# Mutations in an antibody Fv against a phage tail assembly protein

A tyrosine on a helix, with a leucine and a methionine on neighbouring turns, marked the site on the target, a phage tail assembly protein from Rhizobium leguminosarum. An isoleucine from another helix extended this nonpolar surface, and lysines and arginines lay nearby.

Target sequence: MITYQLSKPVEHGGHTYQNLSFRAPETGDLIAAEQFKGQISQTVAMLAMMSDVPLPAFKRVPLRELYQIMELTKDFLGNALATTGD

Starting Fv: VH: QVQLQQPGAELVQPGTSVRLSCKASGYTESIPLAHWVKQRPGQGLEWIGEILIVKGFTNYNEKFKTKATLTVDKSSSTAYMQLSSLTSEDSAVYYCTRNRTDAWFFYYWGQGTLVTVSA VL: DIQMTQSPASLSASVGETVTITCRASGNIDDELAWYQQKQGKSPQLLVYNANNLADGVPSRFSGSESGTQYSLKINSLQPEDFGSYYCQHYDNGPSTFGSGTKLELK

Co-folded model of the target and the binder:
């Protein structure tokens, strides 16, 4: 588990999210993420599933903090998000 | 002060490709996301796509997915867009734009590159 | 995919008037909407972010608001420098969409 605390809470559907916990990704996460068009959208979907945060809530995470989360989880996401053209 | 530097104009022939550049300077923090926007004369703004500078990950507007290819050179802080198979419909001003580190909206804008596809 | 329907396409007004430009989103976008001003021959410039926050240096005669999926830009007491084009934009950490624009012209 990798943990990250958002600088400000994100609210969605009557729930508040601030302390995020990311599990290692599973094959089901990768398959579900493939329905999204584009690498950035797939990455966001993966992180939302790994943290059990609804995608609409996770989309409210500031760009700066998304970048920090991607760096923290890079060992989890290494081969999971392989792209064409590599 | 952040500045995005684009060449002013490109004159190109139909059926060829052109690569547009956007060099960023004045950053005090990494700005992870670059966008490209098309504007034909007298027309509105169309988002082409975006690229994560550090990872090279992209999202494209489906309309432009076969027209445009986004790349980056991290060492020079330069984002690139290649437009392929040029037609007169590609004649437009192309802006590069970037977010602030704390936001997803387009804060920093280049001056735009006027691409003219001549017959 | 979120679509932005912007109205009106054009608007004629006199200096000193108050005008309102609207955008309607095809789905729930919460506060993930920006407004941009583009003067003739210039790059777009950010006016409003997160639906109702003024960007740095933007005069207080500009204001943004939201109601459901409808978003409005209001310009009180128009000044000569306010004429030009205005665009809304839905943004998030995925694909982005601009409205079709509103050309604000001097009557």
């Amino acid at each position: 588990m990798i943990t990250y605390q958002l600088s400000k809470p994100v609210e969605h559907g009557g729930h508040t999210y601030q302390n995020l916990s990311f599990r290692a990704p599973e094959t089901g996460d990768l398959i579900a993420a493939e329905q999204f068009k584009g690498q950035i959208s797939q990455t966001v979907a993966m992180l939302a599933m790994m943290s059990d945060v609804p995608l609409p809530a996770f989309k409210r995470v500031p760009l700066r903090e998304l970048y920090q989360i991607m760096e923290l989880t890079k060992d989890f996401l290494g081969n999971a998000l392989a792209t064409t053209g590599d | 002060q952040v500045q995005l530097q684009q060449p002013g104009a490109e004159l190109v022939q139909p059926g060829t490709s052109v690569r547009l550049s956007c060099k960023a300077s004045g950053y005090t923090e990494s700005i992870p996301l670059a966008h490209w926007v098309k504007q034909r004369p007298g027309q509105g703004l169309e988002w082409i796509g975006e690229i994560l500078i550090v990872k090279g990950f992209t999202n494209y507007n489906e309309k432009f997915k076969t027209k445009a290819t986004l790349t980056v050179d991290k060492s020079s802080s330069t984002a690139y867009m290649q437009l392929s198979s040029l037609t007169s419909e590609d004649s437009a001003v192309y802006y590069c734009t970037r977010n602030r580190t704390d936001a997803w909206f387009f804060y920093y804008w280049g001056q735009g590159t006027l691409v003219t596809v001549s017959a | 995919d979120i679509q932005m329907t912007q109205s009106p396409a054009s608007l004629s007004a006199s200096v000193g008037e108050t005008v309102t430009i609207t955008c309607r989103a095809s789905g729930n976008i919460d506060d993930e909407l920006a407004w941009y001003q583009q003067k003739q021959g210039k790059s777009p410039q950010l006016l409003v972010y997160n639906a109702n926050n003024l960007a740095d240096g933007v005069p207080s005669r500009f204001s943004g608001s939201e109601s459901g999926t409808q978003y409005s830009l209001k310009i009180n007491s128009l000044q000569p420098e306010d004429f030009g084009s205005y665009y809304c934009q839905h943004y998030d950490n995925g694909p982005s969409t601009f409205g079709s624009g509103t050309k604000l012209e001097l009557k």

All structures and outcomes described here were predicted by a model, and none came from an experiment. Binder residues carry the prefix VH or VL and are numbered sequentially along each chain.

In the starting design, CDR-H2 lay against target Q39, I40, Y67 and M70, while CDR-H3 met target L63, R64 and L66. VL aspartates formed salt bridges with target K59 and R60.

## 1. VH F57->L

VH F57->L, in CDR-H2, ranked higher than the starting design and was carried forward. Both side chains packed against target Q39, so the contacts did not explain the gain. The smaller leucine may have fitted there more easily than a rigid ring.

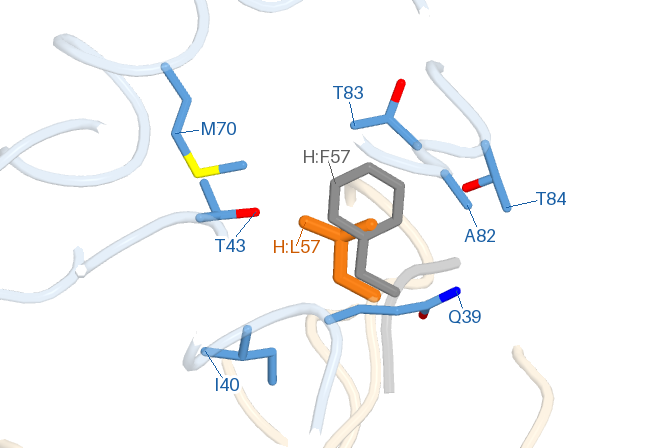
VH F57->L is shown with target Q39, T43 and M70, with the old side chain gray, the new one orange and target residues blue. In every panel, a dashed line is a polar contact in that particular model; the text counts only contacts that most of the models share.

## 2. VH L52->Y and L57->Y

Together, VH L52->Y and L57->Y were predicted to impair binding severely. VH L52 had rested against target I40, Y67 and M70, and VH L57 against target Q39, but the mutant could not be placed with confidence. Two bulky rings may have crowded CDR-H2, although this mutant did not separate their effects.

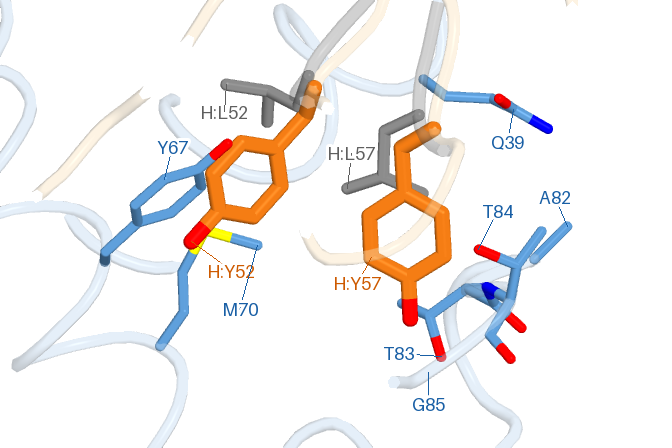
VH L52->Y and L57->Y are laid onto the earlier design's pose, with target Q39, Y67 and M70.

## 3. VH L52->S

The VH L52->S mutant was expected to be a weaker binder than the best design so far. Its pose was too uncertain to assign contacts. A short, polar serine probably could not replace leucine's hydrophobic packing among target I40, Y67 and M70.

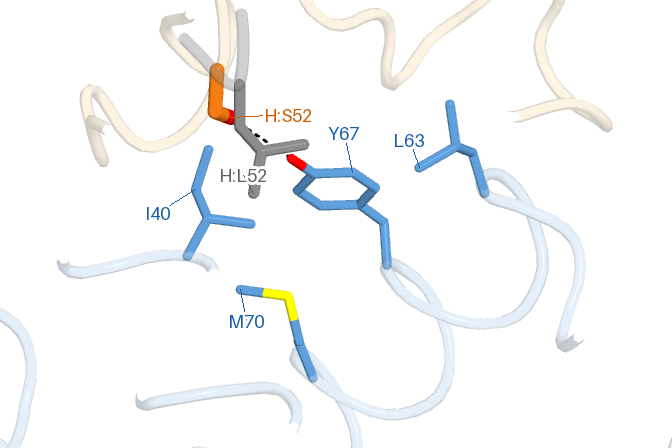
VH L52->S is shown with target I40, L63, Y67 and M70.

## 4. VH K55->F

VH K55->F was predicted to improve binding and was kept. This CDR-H2 lysine had touched target M70 and formed a salt bridge with target E71, whereas phenylalanine lay against target Y67, M70 and E71. Broader packing along the helix apparently outweighed the loss of both the ion pair and the packing of VL D92 against target K59.

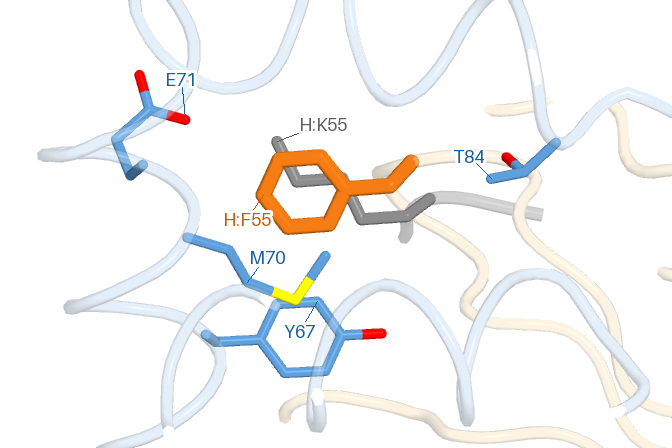
VH K55->F appears with target Y67, M70 and E71.

## 5. VH L52->Y

On its own, VH L52->Y ranked far lower than the best design so far. Tyrosine still met target I40 and M70 but touched target L63 instead of Y67, and VH W104 lost contact with target P62. Taken with the serine result, this suggested a space suited to a medium-sized, nonpolar side chain.

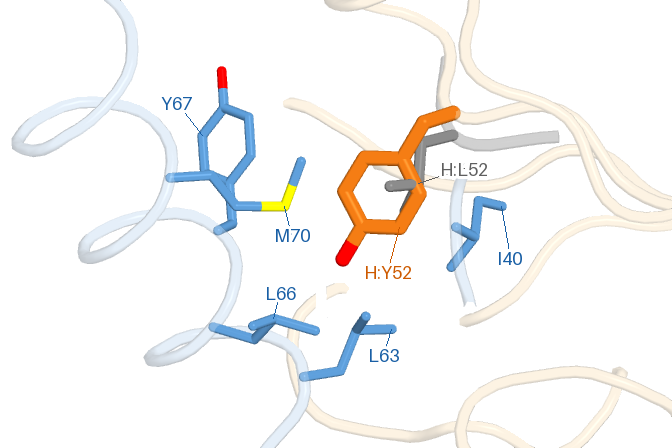
VH L52->Y is drawn with target I40, L63, Y67 and M70.

## 6. VH I53->W

A weaker binder was expected from VH I53->W, also in CDR-H2. Isoleucine had only grazed target Y67, and tryptophan made no consistent contact, although VL D31 gained a salt bridge with target R60. These changes did not account for the decline; the large indole may have disturbed the loop.

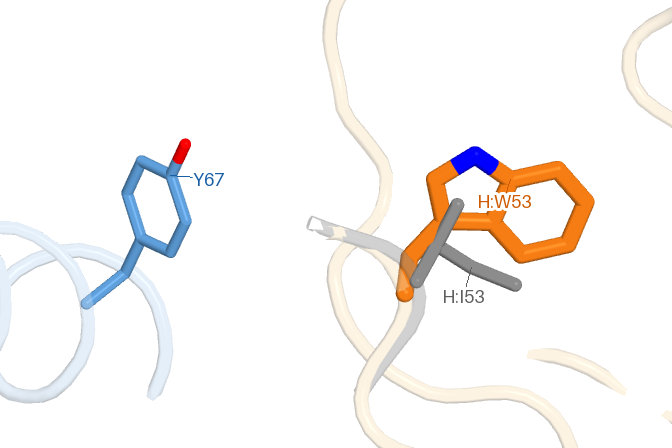
VH I53->W is shown with target Y67.

## 7. VH T101->E and F106->P

The CDR-H3 pair VH T101->E and F106->P ranked higher, and both mutations were carried forward. VH T101 had hydrogen-bonded to target R64, including backbone to backbone, whereas glutamate only brushed it. Neither residue at VH 106 made steady contact with the target.

Elsewhere, VH D102 gained a hydrogen bond to the backbone of target L63, VH I31 reached the same leucine, and VH L57 reached target M70. VH N99 lost its packing against target L63, and VH W104 its hydrogen bond to the backbone of target V61. Proline restricts the backbone and may have reshaped the loop, but neither mutation could be credited alone.

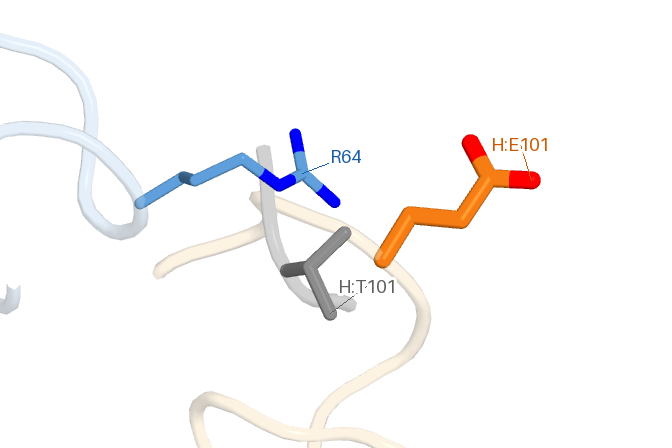
VH T101->E appears with target R64.

## 8. VH P32->W

VH P32->W, in CDR-H1, left the ranking about the same and was not kept. Proline had packed against target Y67 and hydrogen-bonded to it through the backbone, while tryptophan found no stable partner. Some neighbouring contacts also disappeared, but new ones, including VH N99 with target L63 and VH W104 with target V61, may have compensated.

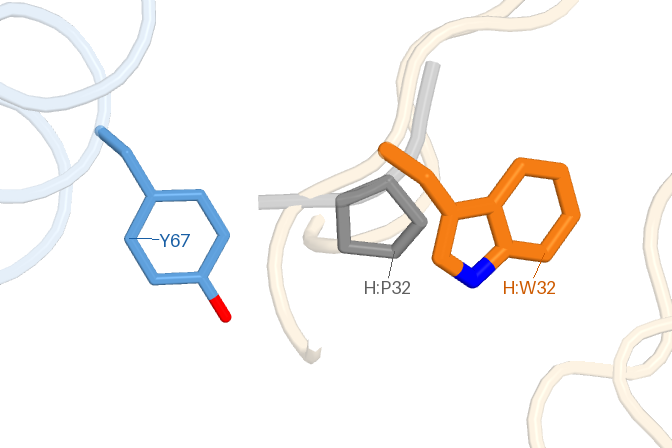
VH P32->W is drawn with target Y67.

## 9. VH P32->L

The VH P32->L mutant was expected to be a stronger binder and became the best design so far. Leucine preserved proline's contacts with target Y67 and also reached target L63 and R64, while VH I31 gave up its packing against all three. VH N99 and D102 made new contacts with target L63, and the framework residue VH E62 met target K37. Leucine may have suited this helix face better than the compact proline or the bulky tryptophan.

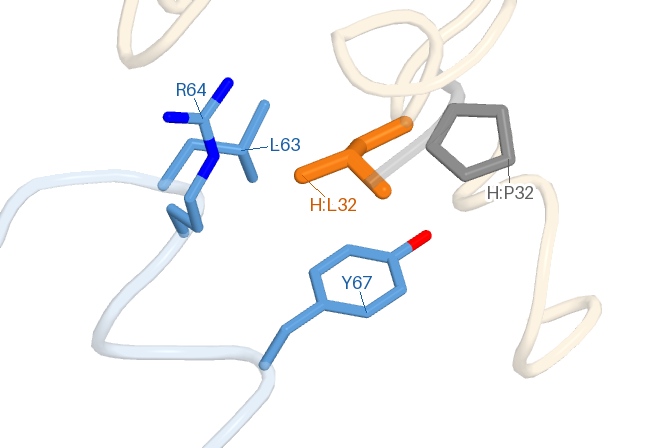
VH P32->L is shown with target L63, R64 and Y67.

## 10. VH L32->M, F55->I and L57->M

Combining VH L32->M, F55->I and L57->M was predicted to impair binding. VH M32 lacked leucine's contact with target R64, VH I55 still met target Y67 and M70, and VH M57 added target M70 and L81 to its partners. VH D102 gained a salt bridge with target R64, and VH E62 left target K37. The added contacts thus brought no net benefit. Flexible methionines or the missing aromatic ring could have been responsible, but no mutation was isolated.

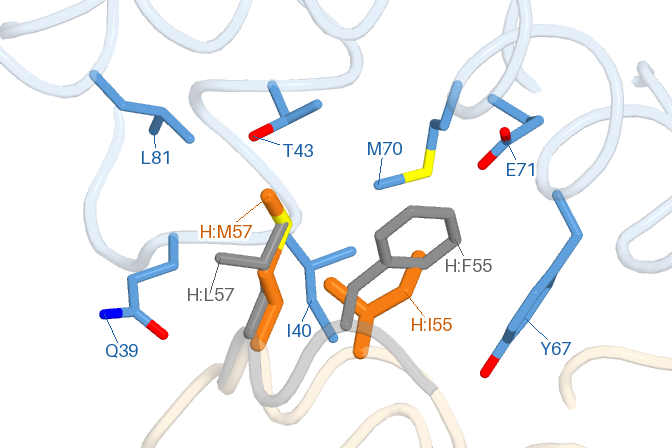
VH L57->M and F55->I appear with target Q39, T43, Y67, M70 and L81.

## 11. VH I31->S, VL D30->E and VL N93->V

With VH I31->S, VL D30->E and VL N93->V, the design ranked higher, and all three were retained. VH 31 had no steady target contact before or after. In CDR-L1, VL E30 preserved the salt bridge with target R60, and in CDR-L3, VL V93 offered a nonpolar surface to target V44 and K59, where asparagine had packed.

VH E101 and D102 both gained salt bridges with target R64, while VH L32 lost its packing against target L63 and R64, and VH N99 against target L63. Better charge pairing may have helped, but the share of each mutation was unknown.

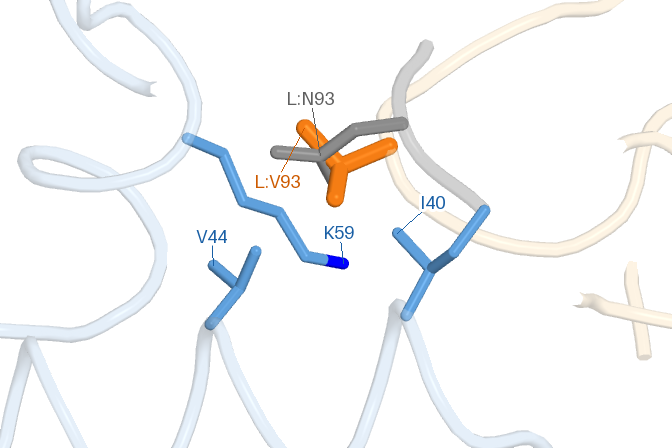
VL N93->V is drawn with target I40, V44 and K59.

## 12. VH G56->S, N59->T and E101->W

The mutant carrying VH G56->S, N59->T and E101->W was expected to be a much weaker binder. VH 56 remained in marginal contact with target Q39. VH N59 had hydrogen-bonded to the backbone of target I40 and S41 and to the latter's side chain, whereas threonine merely rested against target G38. VH W101 lost the salt bridge with target R64 and only skimmed target L63, against which VH L33 no longer packed. Loss of the asparagine's hydrogen bonds was a plausible cause, though it was not tested alone.

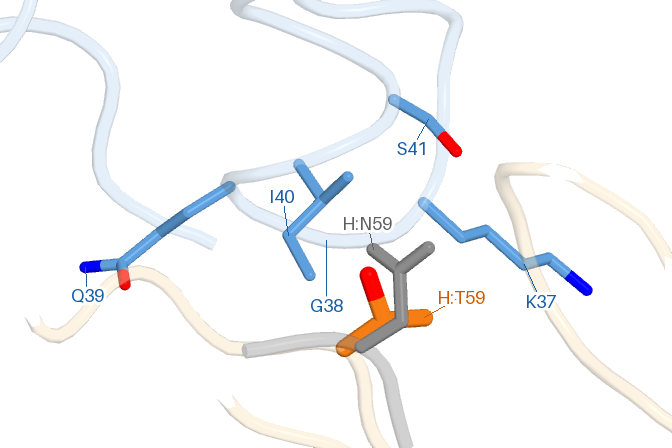
VH N59->T is shown with target G38, I40 and S41.

## 13. VH E101->R

VH E101->R made little difference to predicted binding, so glutamate stayed. Arginine still packed against target R64 but could not form the salt bridge, and VH L33 lost contact with target L63. Tolerance of a reversed charge suggested that this ion pair contributed little, perhaps because VH D102 also paired with target R64.

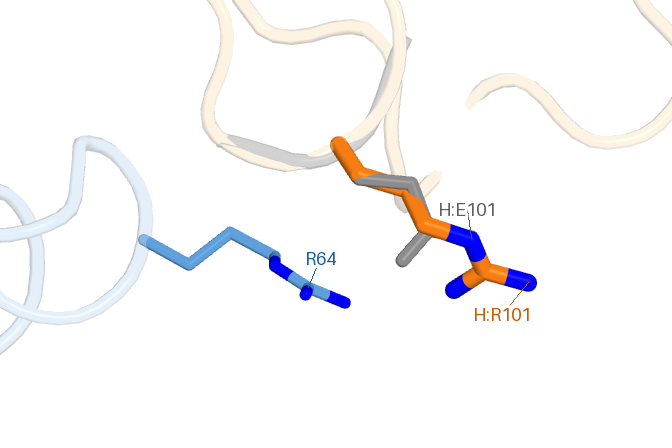
VH E101->R appears with target R64.

## 14. VL D31->E

VL D31->E ranked about level with the best design so far and was not adopted. This CDR-L1 aspartate had been in only slight contact with target R60, and the longer glutamate made no lasting contact. VH E62 also parted from target K37. The mutation conserved the charge at the edge of the interface, where little seemed to depend on length.

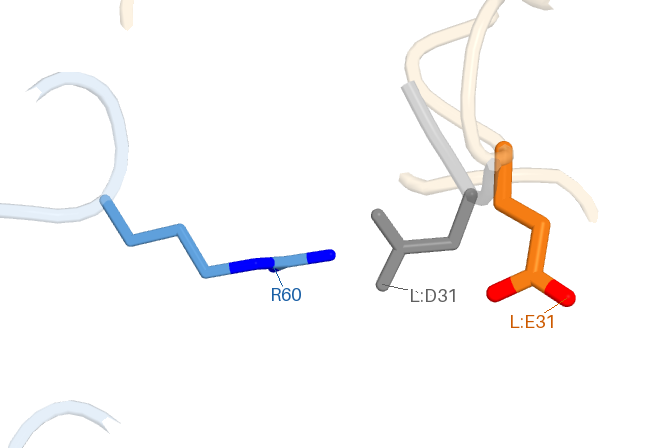
VL D31->E is drawn with target R60.

## 15. VH N99->F

VH N99->F was predicted to impair binding and was not kept. Like the asparagine, the ring scarcely reached target L63. VH D102 lost its hydrogen bonds to the backbone of target L63 and R64, and VH W104 lost its packing against target I40. The added bulk may have displaced CDR-H3, at a cost not repaid by new contacts of VH L32 with target L63 and VH W104 with target V61.

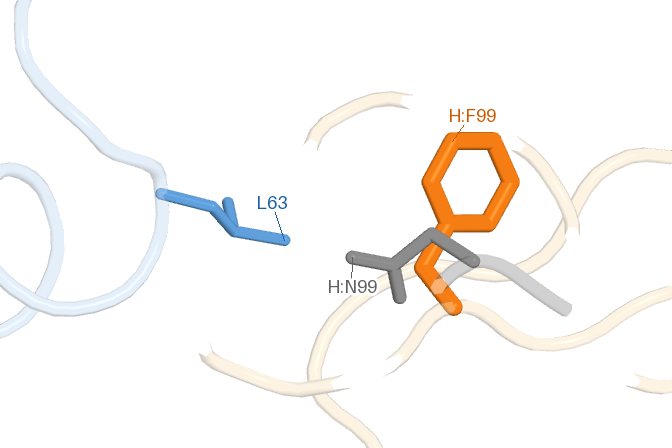
VH N99->F is shown with target L63.

## The final design

Mutant 11 was the best overall, ranking far higher than the start and having a confidently predicted interface. It carried VH I31->S, P32->L, K55->F, F57->L, T101->E and F106->P, with VL D30->E and N93->V.

Final Fv: VH: QVQLQQPGAELVQPGTSVRLSCKASGYTESSLLAHWVKQRPGQGLEWIGEILIVFGLTNYNEKFKTKATLTVDKSSSTAYMQLSSLTSEDSAVYYCTRNREDAWFPYYWGQGTLVTVSA VL: DIQMTQSPASLSASVGETVTITCRASGNIEDELAWYQQKQGKSPQLLVYNANNLADGVPSRFSGSESGTQYSLKINSLQPEDFGSYYCQHYDVGPSTFGSGTKLELK

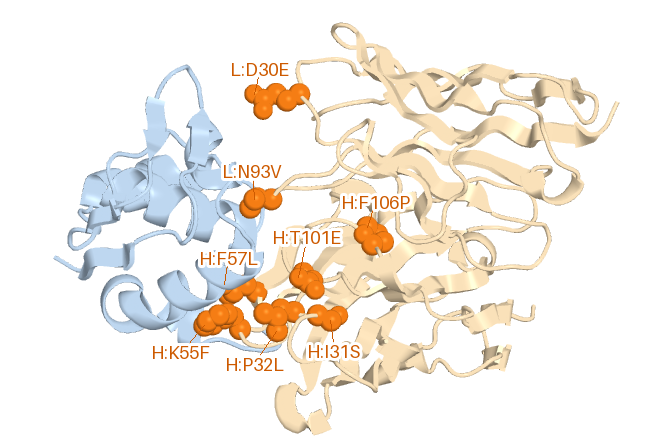
The final complex is shown with the target pale blue, the binder pale orange and the side chains that differ from the start as orange spheres.

## What the predictions favored

The predictions favored well-fitted hydrophobic cover for target I40, L63, Y67 and M70. Single mutations supported leucine at VH 32, 52 and 57 and phenylalanine at VH 55. VH L33 and W104 also packed into this surface but were never varied.

Around that core, the best design used VH T58 and N59 to hydrogen-bond to target Q39 through S41, and VL V93 to pack against target V44. Acidic side chains met the basic rim: VH D102 paired with target R64, VL E30 with target R60 and VL D92 with target K59. Their individual value was not established, and VH 101 tolerated either charge.

The changes to avoid were tyrosine or serine at VH 52, and large aromatics at VH 53 and 99, where they found no new packing. With less certainty, because these changes came in combinations, the predictions also argued against replacing VH N59 or exchanging the leucines at VH 32 and 57 for methionine.